Mutating an antibody Fv against a Halococcus ArsR family regulator

The starting design was an antibody Fv modeled against an ArsR family transcriptional regulator from Halococcus, lying across several helices and the neighboring strands. All structures here were computed, so read every effect on binding as a prediction, not a measurement.

Target sequence: MHPTSDGANERAPDDGCSADGSGFADAAKAVPEPVRRLIRGTHNDRGLGLLLTIDDRGGVPVRELLRDDLCESDLHGLCGELRAAGLLEPYEVAGERGYRTTETAHEALERLHAT

Starting design: VH: EVQLVQSGPELKKPGASVKVSCKASGYIDSRDRINWVRQAPGQGLEWMGWIKLGSGRTTYADDFKGRFVFSLDTSVSTAYLQISSLKAEDTAVYYCERRSLTFNWGQGTLVTVSS VL: DIQVTQSPSSLSASVGDRVTITCITSTDVKHWLNWYQQKPGKVPKLLISGASSLQPGVPSRFSGSGSGTDFTLTISSLQPEDVATYYCLQDYSYPATFGQGTKVEIK

Predicted starting complex, target first:
């Protein structure tokens, strides 16, 4: 404990920049945590759209996600980002390779549909 | 492999109700859905709707909003189709289908409605 | 709702013939169109998903093509075991919609 008469316990606060941002993080708790993970893990409409497409179908083979307007490198990048965020996982049945949403992503998406 | 086993044929009078069951024999995932498809005698396939296994969220085609109700009993891995106020034109084979990377069809349930 | 018009409603062809079945959708469904085969007295079987993706175990004589609103199922050399009714399904937008079917017979 620093007992000083010059307000040493009250540093000159930098009111223009609170770097931790904890007050804003508390406000985000109005949104359920699975949905917050969805928001943090998708960066644009393409990523969200891909996730929704896969979740709606229960899983989609890679060969069906490759399209004329989405090259393989773009698909790999989007899937990689979603996997890193814990929203997408590889899935294989009877030698067919594909993707499905993680249970976390599925729960988040189902909560969005319930609103 | 998941097998879907449906309940046996039903003979009903107009105005009665029927409940068709579709039991999964194997791993079912909350991210999957069960589709329901109708085929009247000598006619084509009609998509009726689906139910999501985790949430119970449903979607119905317009012609099937009302008297047709999808439900689940996850404790016995069974989806149900209930048809109330049966009409002669409800006479059909009713299929359930689980979609994942592969498609699994039930064997169909004939519902006959006659006086 | 998206309307799906399938043609022809029936056809009769000889073994070895090339068979073509067409589906036209009322609005753009991208490539989310499936093809099903239903043999007499049997449950439907998925042949092709995503307009052109052949399912495992389906003979290579089956192929699908098209995108948007115009789709084709082709059997390059019709075989006796291909006698069936064929259906397309758009699965882009709910409610999903089947075509009315094409009955294929051997002459």
């Amino acid at each position: 404990m620093h007992p000083t008469s010059d307000g040493a316990n009250e540093r000159a606060p930098d009111d223009g920049c609170s770097a931790d941002g904890s007050g804003f993080a508390d406000a985000a708790k109005a949104v359920p945590e699975p949905v917050r993970r969805l928001i943090r893990g998708t960066h644009n409409d393409r990523g969200l759209g891909l996730l929704l497409t896969i979740d709606d179908r229960g899983g989609v083979p890679v060969r069906e996600l490759l399209r004329d307007d989405l090259c393989e490198s773009d698909l790999h990048g989007l899937c990689g980002e979603l996997r890193a965020a814990g929203l997408l996982e590889p899935y294989e049945v009877a030698g067919e390779r594909g993707y499905r949403t993680t249970e976390t992503a599925h729960e988040a998406l189902e909560r969005l549909h319930a609103t | 492999e998941v097998q879907l086993v449906q309940s046996g044929p039903e003979l009903k009078k107009p105005g009665a109700s029927v409940k068709v069951s579709c039991k999964a024999s194997g791993y079912i995932d909350s991210r999957d859905r069960i589709n329901w498809v109708r085929q009247a005698p000598g006619q084509g396939l009609e998509w009726m709707g689906w139910i999501k296994l985790g949430s119970g969220r449903t979607t119905y085609a317009d012609d099937f909003k009302g008297r047709f109700v999808f439900s689940l009993d996850t404790s016995v891995s069974t989806a149900y189709l209930q048809i109330s106020s049966l009409k002669a034109e409800d006479t059909a084979v009713y299929y359930c289908e689980r979609r994942s990377l592969t498609f699994n069809w039930g064997q169909g349930t004939l519902v006959t409605v006659s006086s | 709702d998206i309307q799906v018009t399938q043609s022809p409603s029936s056809l009769s062809a000889s073994v070895g013939d090339r068979v073509t079945i067409t589906c036209i959708t009322s609005t753009d469904v991208k490539h989310w169109l499936n093809w099903y085969q239903q043999k007499p007295g049997k449950v439907p079987k998925l042949l092709i998903s995503g307009a052109s993706s052949l399912q495992p175990g389906v003979p290579s004589r089956f192929s699908g093509s098209g995108s948007g609103t115009d789709f084709t199922l082709t059997i390059s050399s019709l075989q006796p075991e291909d006698v069936a009714t064929y259906y397309c399904l758009q699965d882009y937008s709910y409610p999903a919609t089947f075509g009315q079917g094409t009955k294929v017979e051997i002459k």

Numbering is sequential along each chain. The heavy chain faced a largely acidic surface: heavy K52 formed salt bridges with target D55 and E110, heavy R57 with target E110, and heavy R31 with target E89. In CDR-H3, heavy L101 nestled among target V60, P61, Y91 and V93, while light W32 rested against target T53, R57 and V60. Each variant was built on and compared with the template, meaning the best design so far.

1. Heavy D32->L with light H31->D was predicted to impair binding severely. Heavy D32 had only grazed target G58, while light H31 had leaned on target R67. The variant could not be placed reliably, and the old contacts don't explain so large a loss.

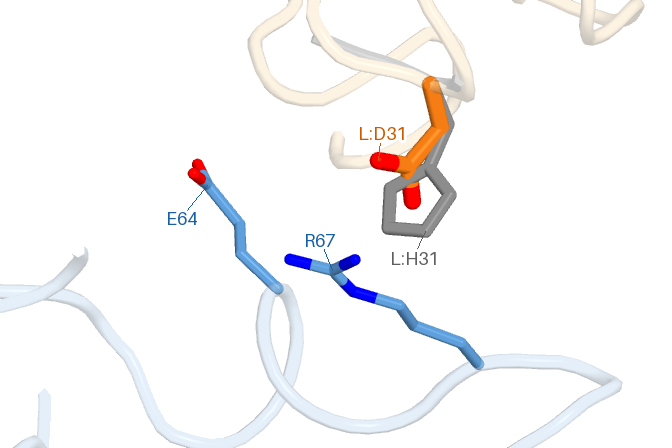
Light H31->D near target E64 and R67, with the variant laid onto the earlier pose (old side chain gray, new one orange, target residues blue). In every panel, a dashed line is a polar contact in that particular model; the discussion ignores those that don't recur across predictions.

2. With heavy L101->H and light G50->K, computed binding fell sharply. No dependable pose emerged. Histidine may suit the leucine's mostly nonpolar surroundings poorly, or lysine may not fit where glycine had skimmed target E64.

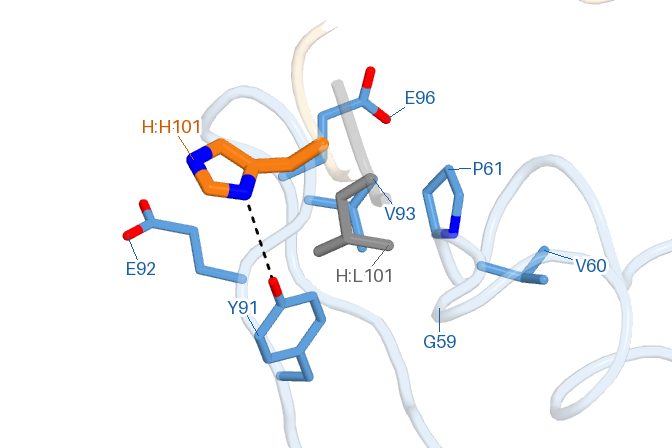
Heavy L101->H among target V60, P61, Y91 and V93.

3. Heavy S30->Y plus heavy L101->W left expected affinity about the same. The tyrosine lay against target E103 and H106, trading a backbone hydrogen bond to H106 for a bond to the E103 backbone. The tryptophan kept target P61 and V93 and reached E64, but gave up V60 and Y91. Gains and losses may have balanced.

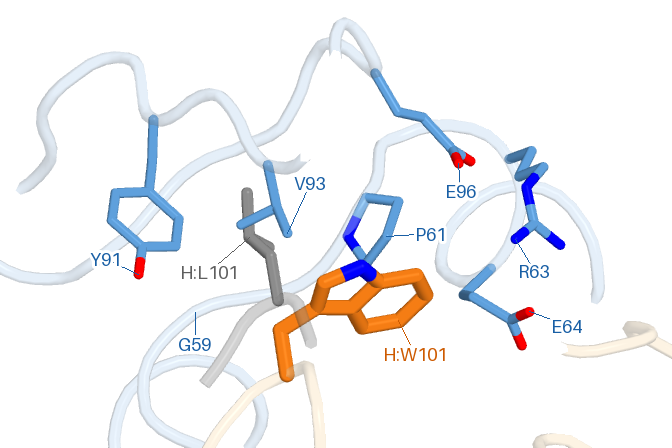
Heavy L101->W with target P61, E64, Y91 and V93.

4. Predicted binding hardly moved with heavy S30->E and light S53->G. The glutamate contacted target H106 but sat near the like-charged target E103. The glycine lost serine's hydrogen bond to target R63, although light S49 gained one there, perhaps compensating.

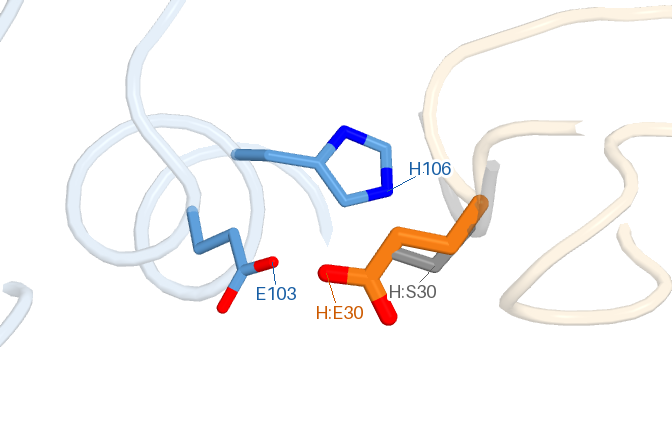
Heavy S30->E beside target E103 and H106.

5. Heavy R31->Q and heavy R98->D were expected to reduce affinity greatly. In CDR-H1, R31 had paired with target E89 and hydrogen bonded to the target T101 backbone, whereas heavy R98 had just brushed target Y91. Losing positive charge near an acidic surface is a plausible cause, but there was no trustworthy pose to check.

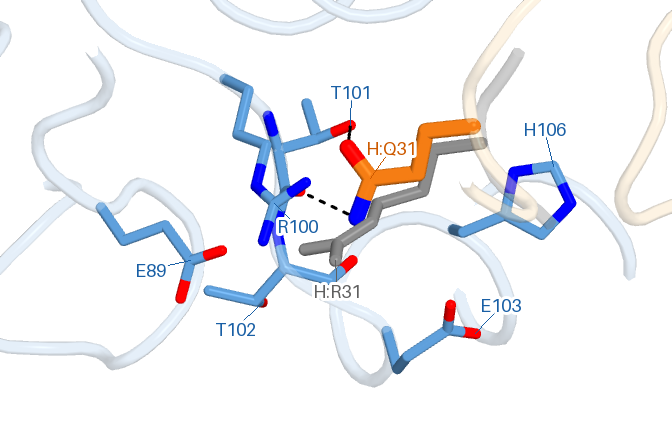
Heavy R31->Q with target E89, R100, T101 and H106.

6. Combining heavy R57->A with heavy R99->D sent computed binding far down. Alanine could not keep the CDR-H2 salt bridge to target E110. Heavy R99 had sat near target R57, so aspartate there might have relieved repulsion, yet the pair gave no convincing pose.

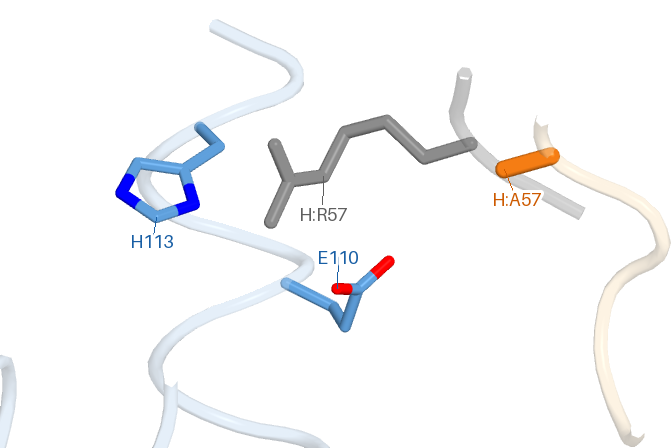
Heavy R57->A beside target E110 and H113.

7. Heavy R31->S with light S53->I made little difference to predicted binding. The new serine lost the salt bridge to target E89 but hydrogen bonded to the target G58 backbone. The isoleucine lay against target R63 and E64 without the old hydrogen bond. Heavy R31 was therefore replaceable, at least in this pairing.

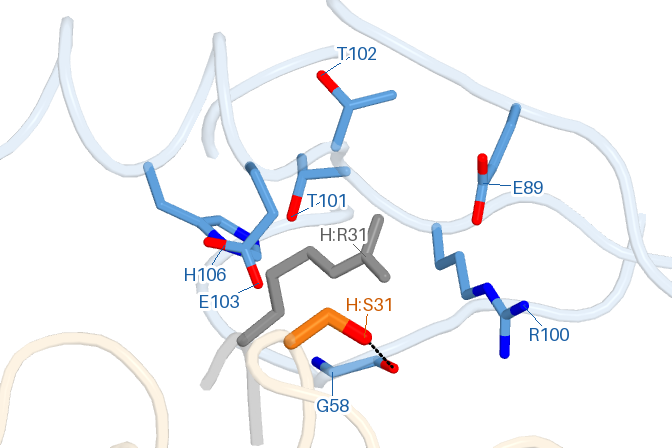
Heavy R31->S with target G58, E89 and R100.

8. Heavy R33->D together with heavy K52->A was predicted to impair binding badly. Heavy R33 had hydrogen bonded to the target D56 backbone, and heavy K52 had bridged target D55 and E110. The new placement was uncertain, but removing both positive charges and adding a negative one probably suited this acidic patch poorly.

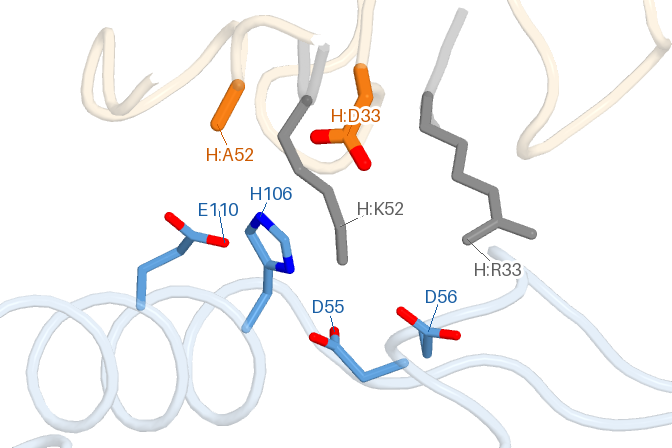
Heavy K52->A and R33->D near target D55, D56 and E110.

9. Expected affinity dropped steeply with heavy R31->T and light H31->D. The old residues had engaged target E89 and R67, respectively, and no reliable new contacts could be assigned. Light D31 also appeared in variant 1, making it a suspect, though it was never tried alone.

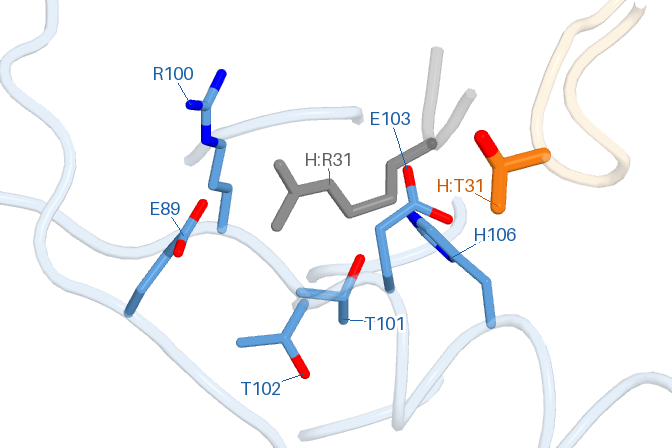
Heavy R31->T with target E89, R100, E103 and H106.

10. Heavy R57->A plus light G50->K lowered computed binding by a wide margin. The pose was again unresolved. Losing the salt bridge to target E110 or crowding target E64 could be responsible, but neither mutation was isolated. The starting design remained the template.

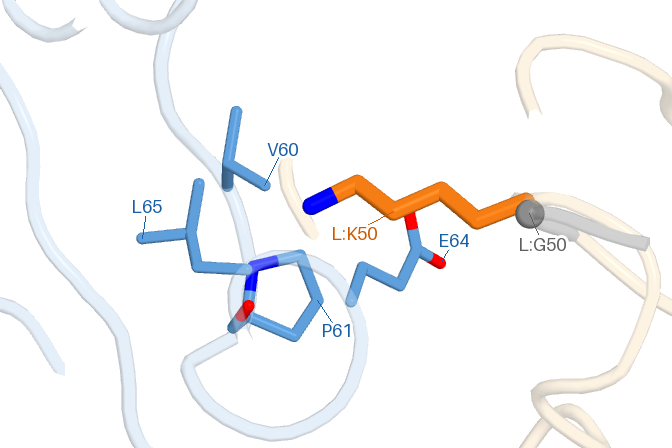
Light G50->K near target V60, P61, E64 and L65, with the variant laid onto the earlier pose.

11. Heavy L101->G with light Y92->K was predicted to improve binding. The leucine's packing disappeared, but the glycine backbone hydrogen bonded to target Y91 and the target A94 backbone, and heavy S100 also bonded to target Y91. Glycine probably let CDR-H3 settle against the strand. Light position 92 stayed marginal to target R57, though its contribution can't be excluded. Both mutations entered the template.

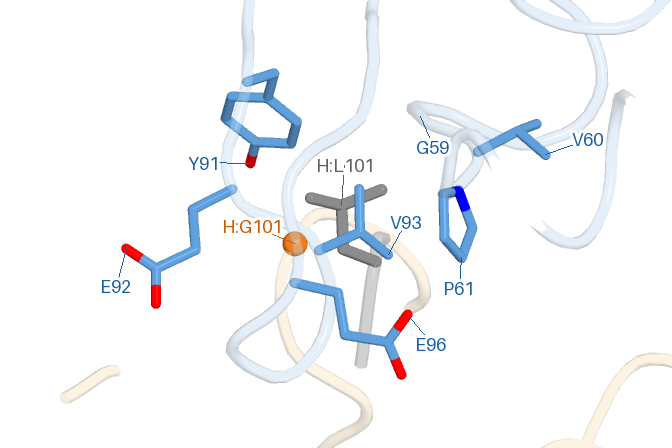
Heavy L101->G among target V60, P61, Y91 and V93.

12. Computed binding went down with heavy S100->Y and heavy G101->W. The tyrosine met target R57 and the tryptophan covered target G59, V60, P61 and V93, but these positions lost their hydrogen bonds to target Y91 and A94. Aromatic bulk apparently did not repay that loss.

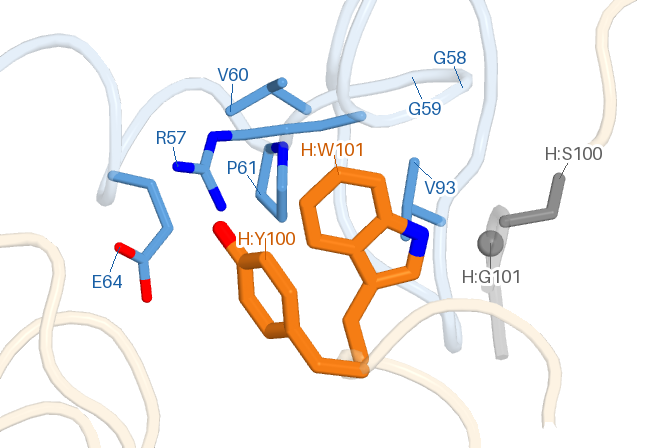
Heavy G101->W and S100->Y near target R57, V60, P61 and V93, with the old binder laid onto the new pose.

13. Heavy S100->G and light Q55->Y were expected to enhance affinity. Heavy position 100 lost its hydrogen bond to target Y91, while the CDR-L2 tyrosine made fuller contact with target A94 than glutamine had. A second glycine may have eased the CDR-H3 conformation, although this pair alone couldn't separate the effects. Both were carried forward.

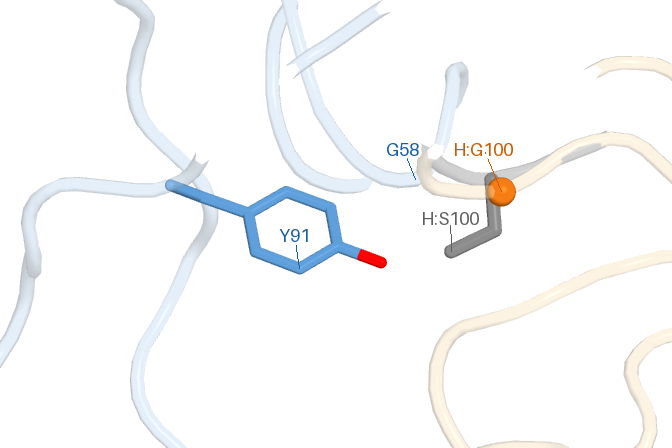
Heavy S100->G beside target G58 and Y91.

14. With heavy R33->L alone, computed binding went up. Arginine's hydrogen bond to the target D56 backbone gave way to leucine packing against target D56 and R57. Heavy K52 also exchanged backbone hydrogen bonds for salt bridges to target D55 and D56. A neutral side chain may sit more comfortably between heavy K52 and target R57, both positive. This became the template.

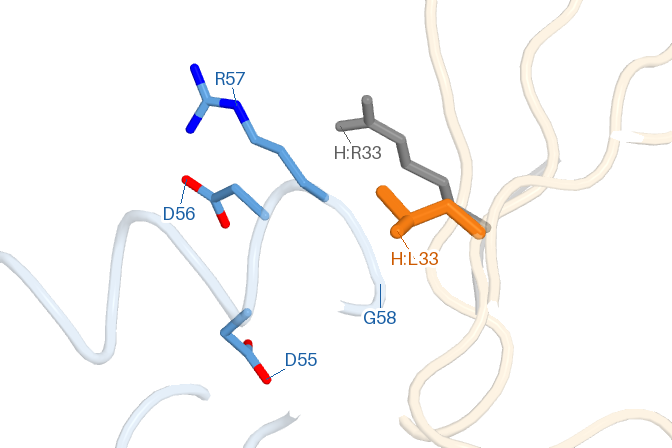
Heavy R33->L with target D55, D56, R57 and G58.

15. The reversion light Y55->Q left predicted binding essentially unchanged. Contact with target A94 became slight again, with no evident cost, which suggests that heavy G100 supplied the gain in variant 13. The template kept the tyrosine.

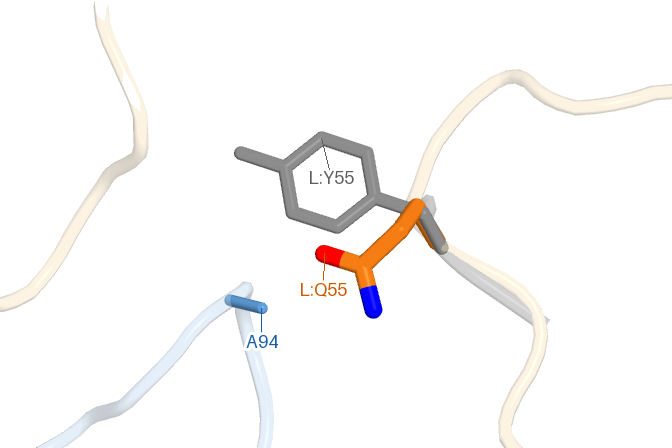
Light Y55->Q beside target A94.

16. Heavy R98->L with light W32->Y was expected to reduce affinity markedly. The CDR-L1 tyrosine kept target R57 and hydrogen bonded to target D68, but lost tryptophan's contacts with target T53 and V60. Heavy L98 lost arginine's faint contact with target Y91. The smaller ring may cover its patch less well, though heavy R98 could also have supported CDR-H3.

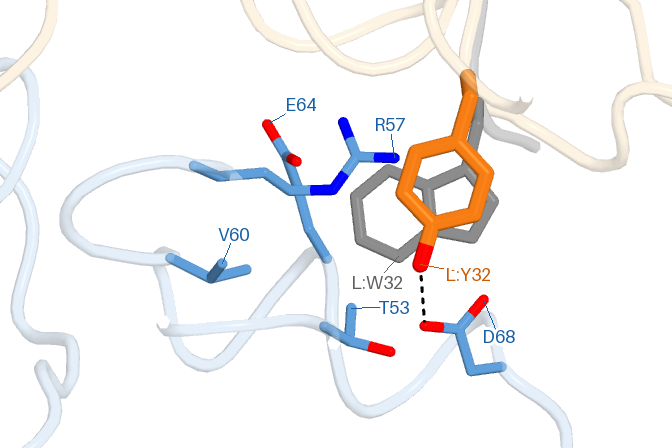
Light W32->Y with target T53, R57, V60 and D68.

17. Heavy G100->Y plus light S52->D brought a large fall in computed binding. The tyrosine hydrogen bonded to target R100, and the aspartate replaced a hydrogen bond to target R67 with salt bridges to target R63 and R67. However, heavy G101 lost its backbone bond to target Y91, suggesting that bulk next door displaced the loop.

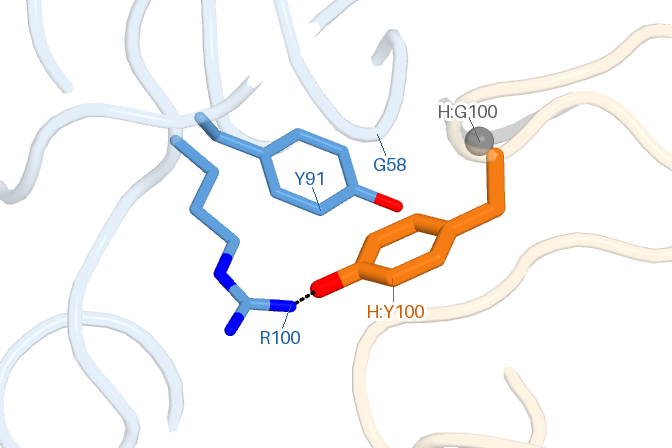
Heavy G100->Y with target G58, Y91 and R100.

18. Expected affinity held about level with heavy R99->L and light Y55->I. Like the arginine, the leucine only skirted target R57 and G58, while the isoleucine made less contact with target A94 than tyrosine had. Both side chains seemed peripheral, and the template stood.

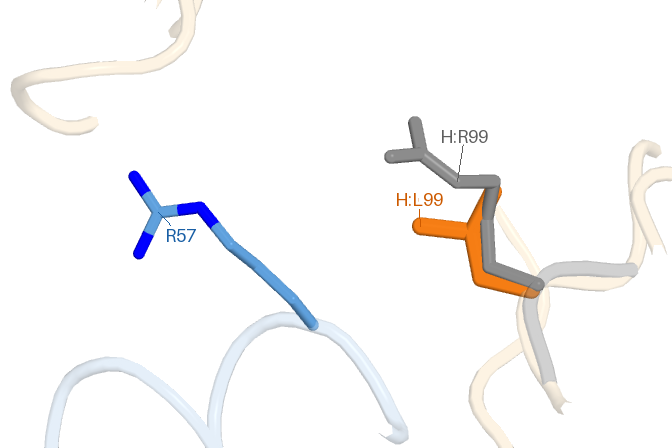
Heavy R99->L beside target R57.

The best design overall was variant 14, carrying heavy R33->L, S100->G and L101->G with light Q55->Y and Y92->K. Its predicted binding was far better than the starting design's, and its modeled interface was moderately confident.

Final design: VH: EVQLVQSGPELKKPGASVKVSCKASGYIDSRDLINWVRQAPGQGLEWMGWIKLGSGRTTYADDFKGRFVFSLDTSVSTAYLQISSLKAEDTAVYYCERRGGTFNWGQGTLVTVSS VL: DIQVTQSPSSLSASVGDRVTITCITSTDVKHWLNWYQQKPGKVPKLLISGASSLYPGVPSRFSGSGSGTDFTLTISSLQPEDVATYYCLQDKSYPATFGQGTKVEIK

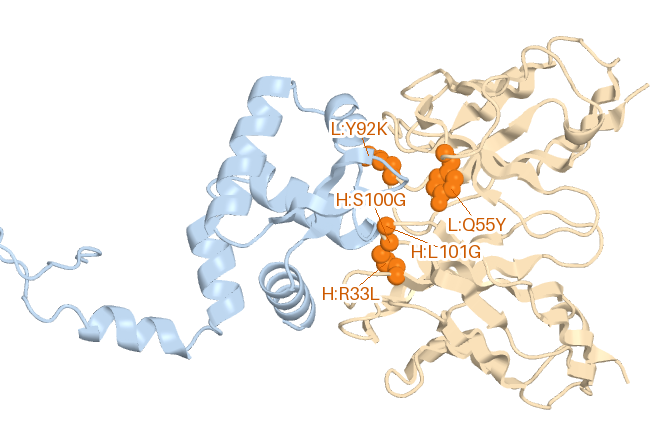
The final complex, with the target pale blue, the binder pale orange and side chains that differ from the start as orange spheres.

For this target, the predictions favor glycines at heavy 100 and 101, with the CDR-H3 backbone bonding to target Y91 and A94, and leucine at heavy 33 against target D56 and R57. They also favor keeping positive residues at heavy 52 and 57, facing the acidic patch of target D55, D56 and E110, and a broad aromatic at light 32, though that evidence came from paired mutations. Heavy 30 and 99 and light 53 and 55 tolerated some substitutions. With the same caveat about pairs, the predictions argue against bulk at heavy 100, lysine at light 50, and aspartate at light 31 or heavy 33, 98 and 99.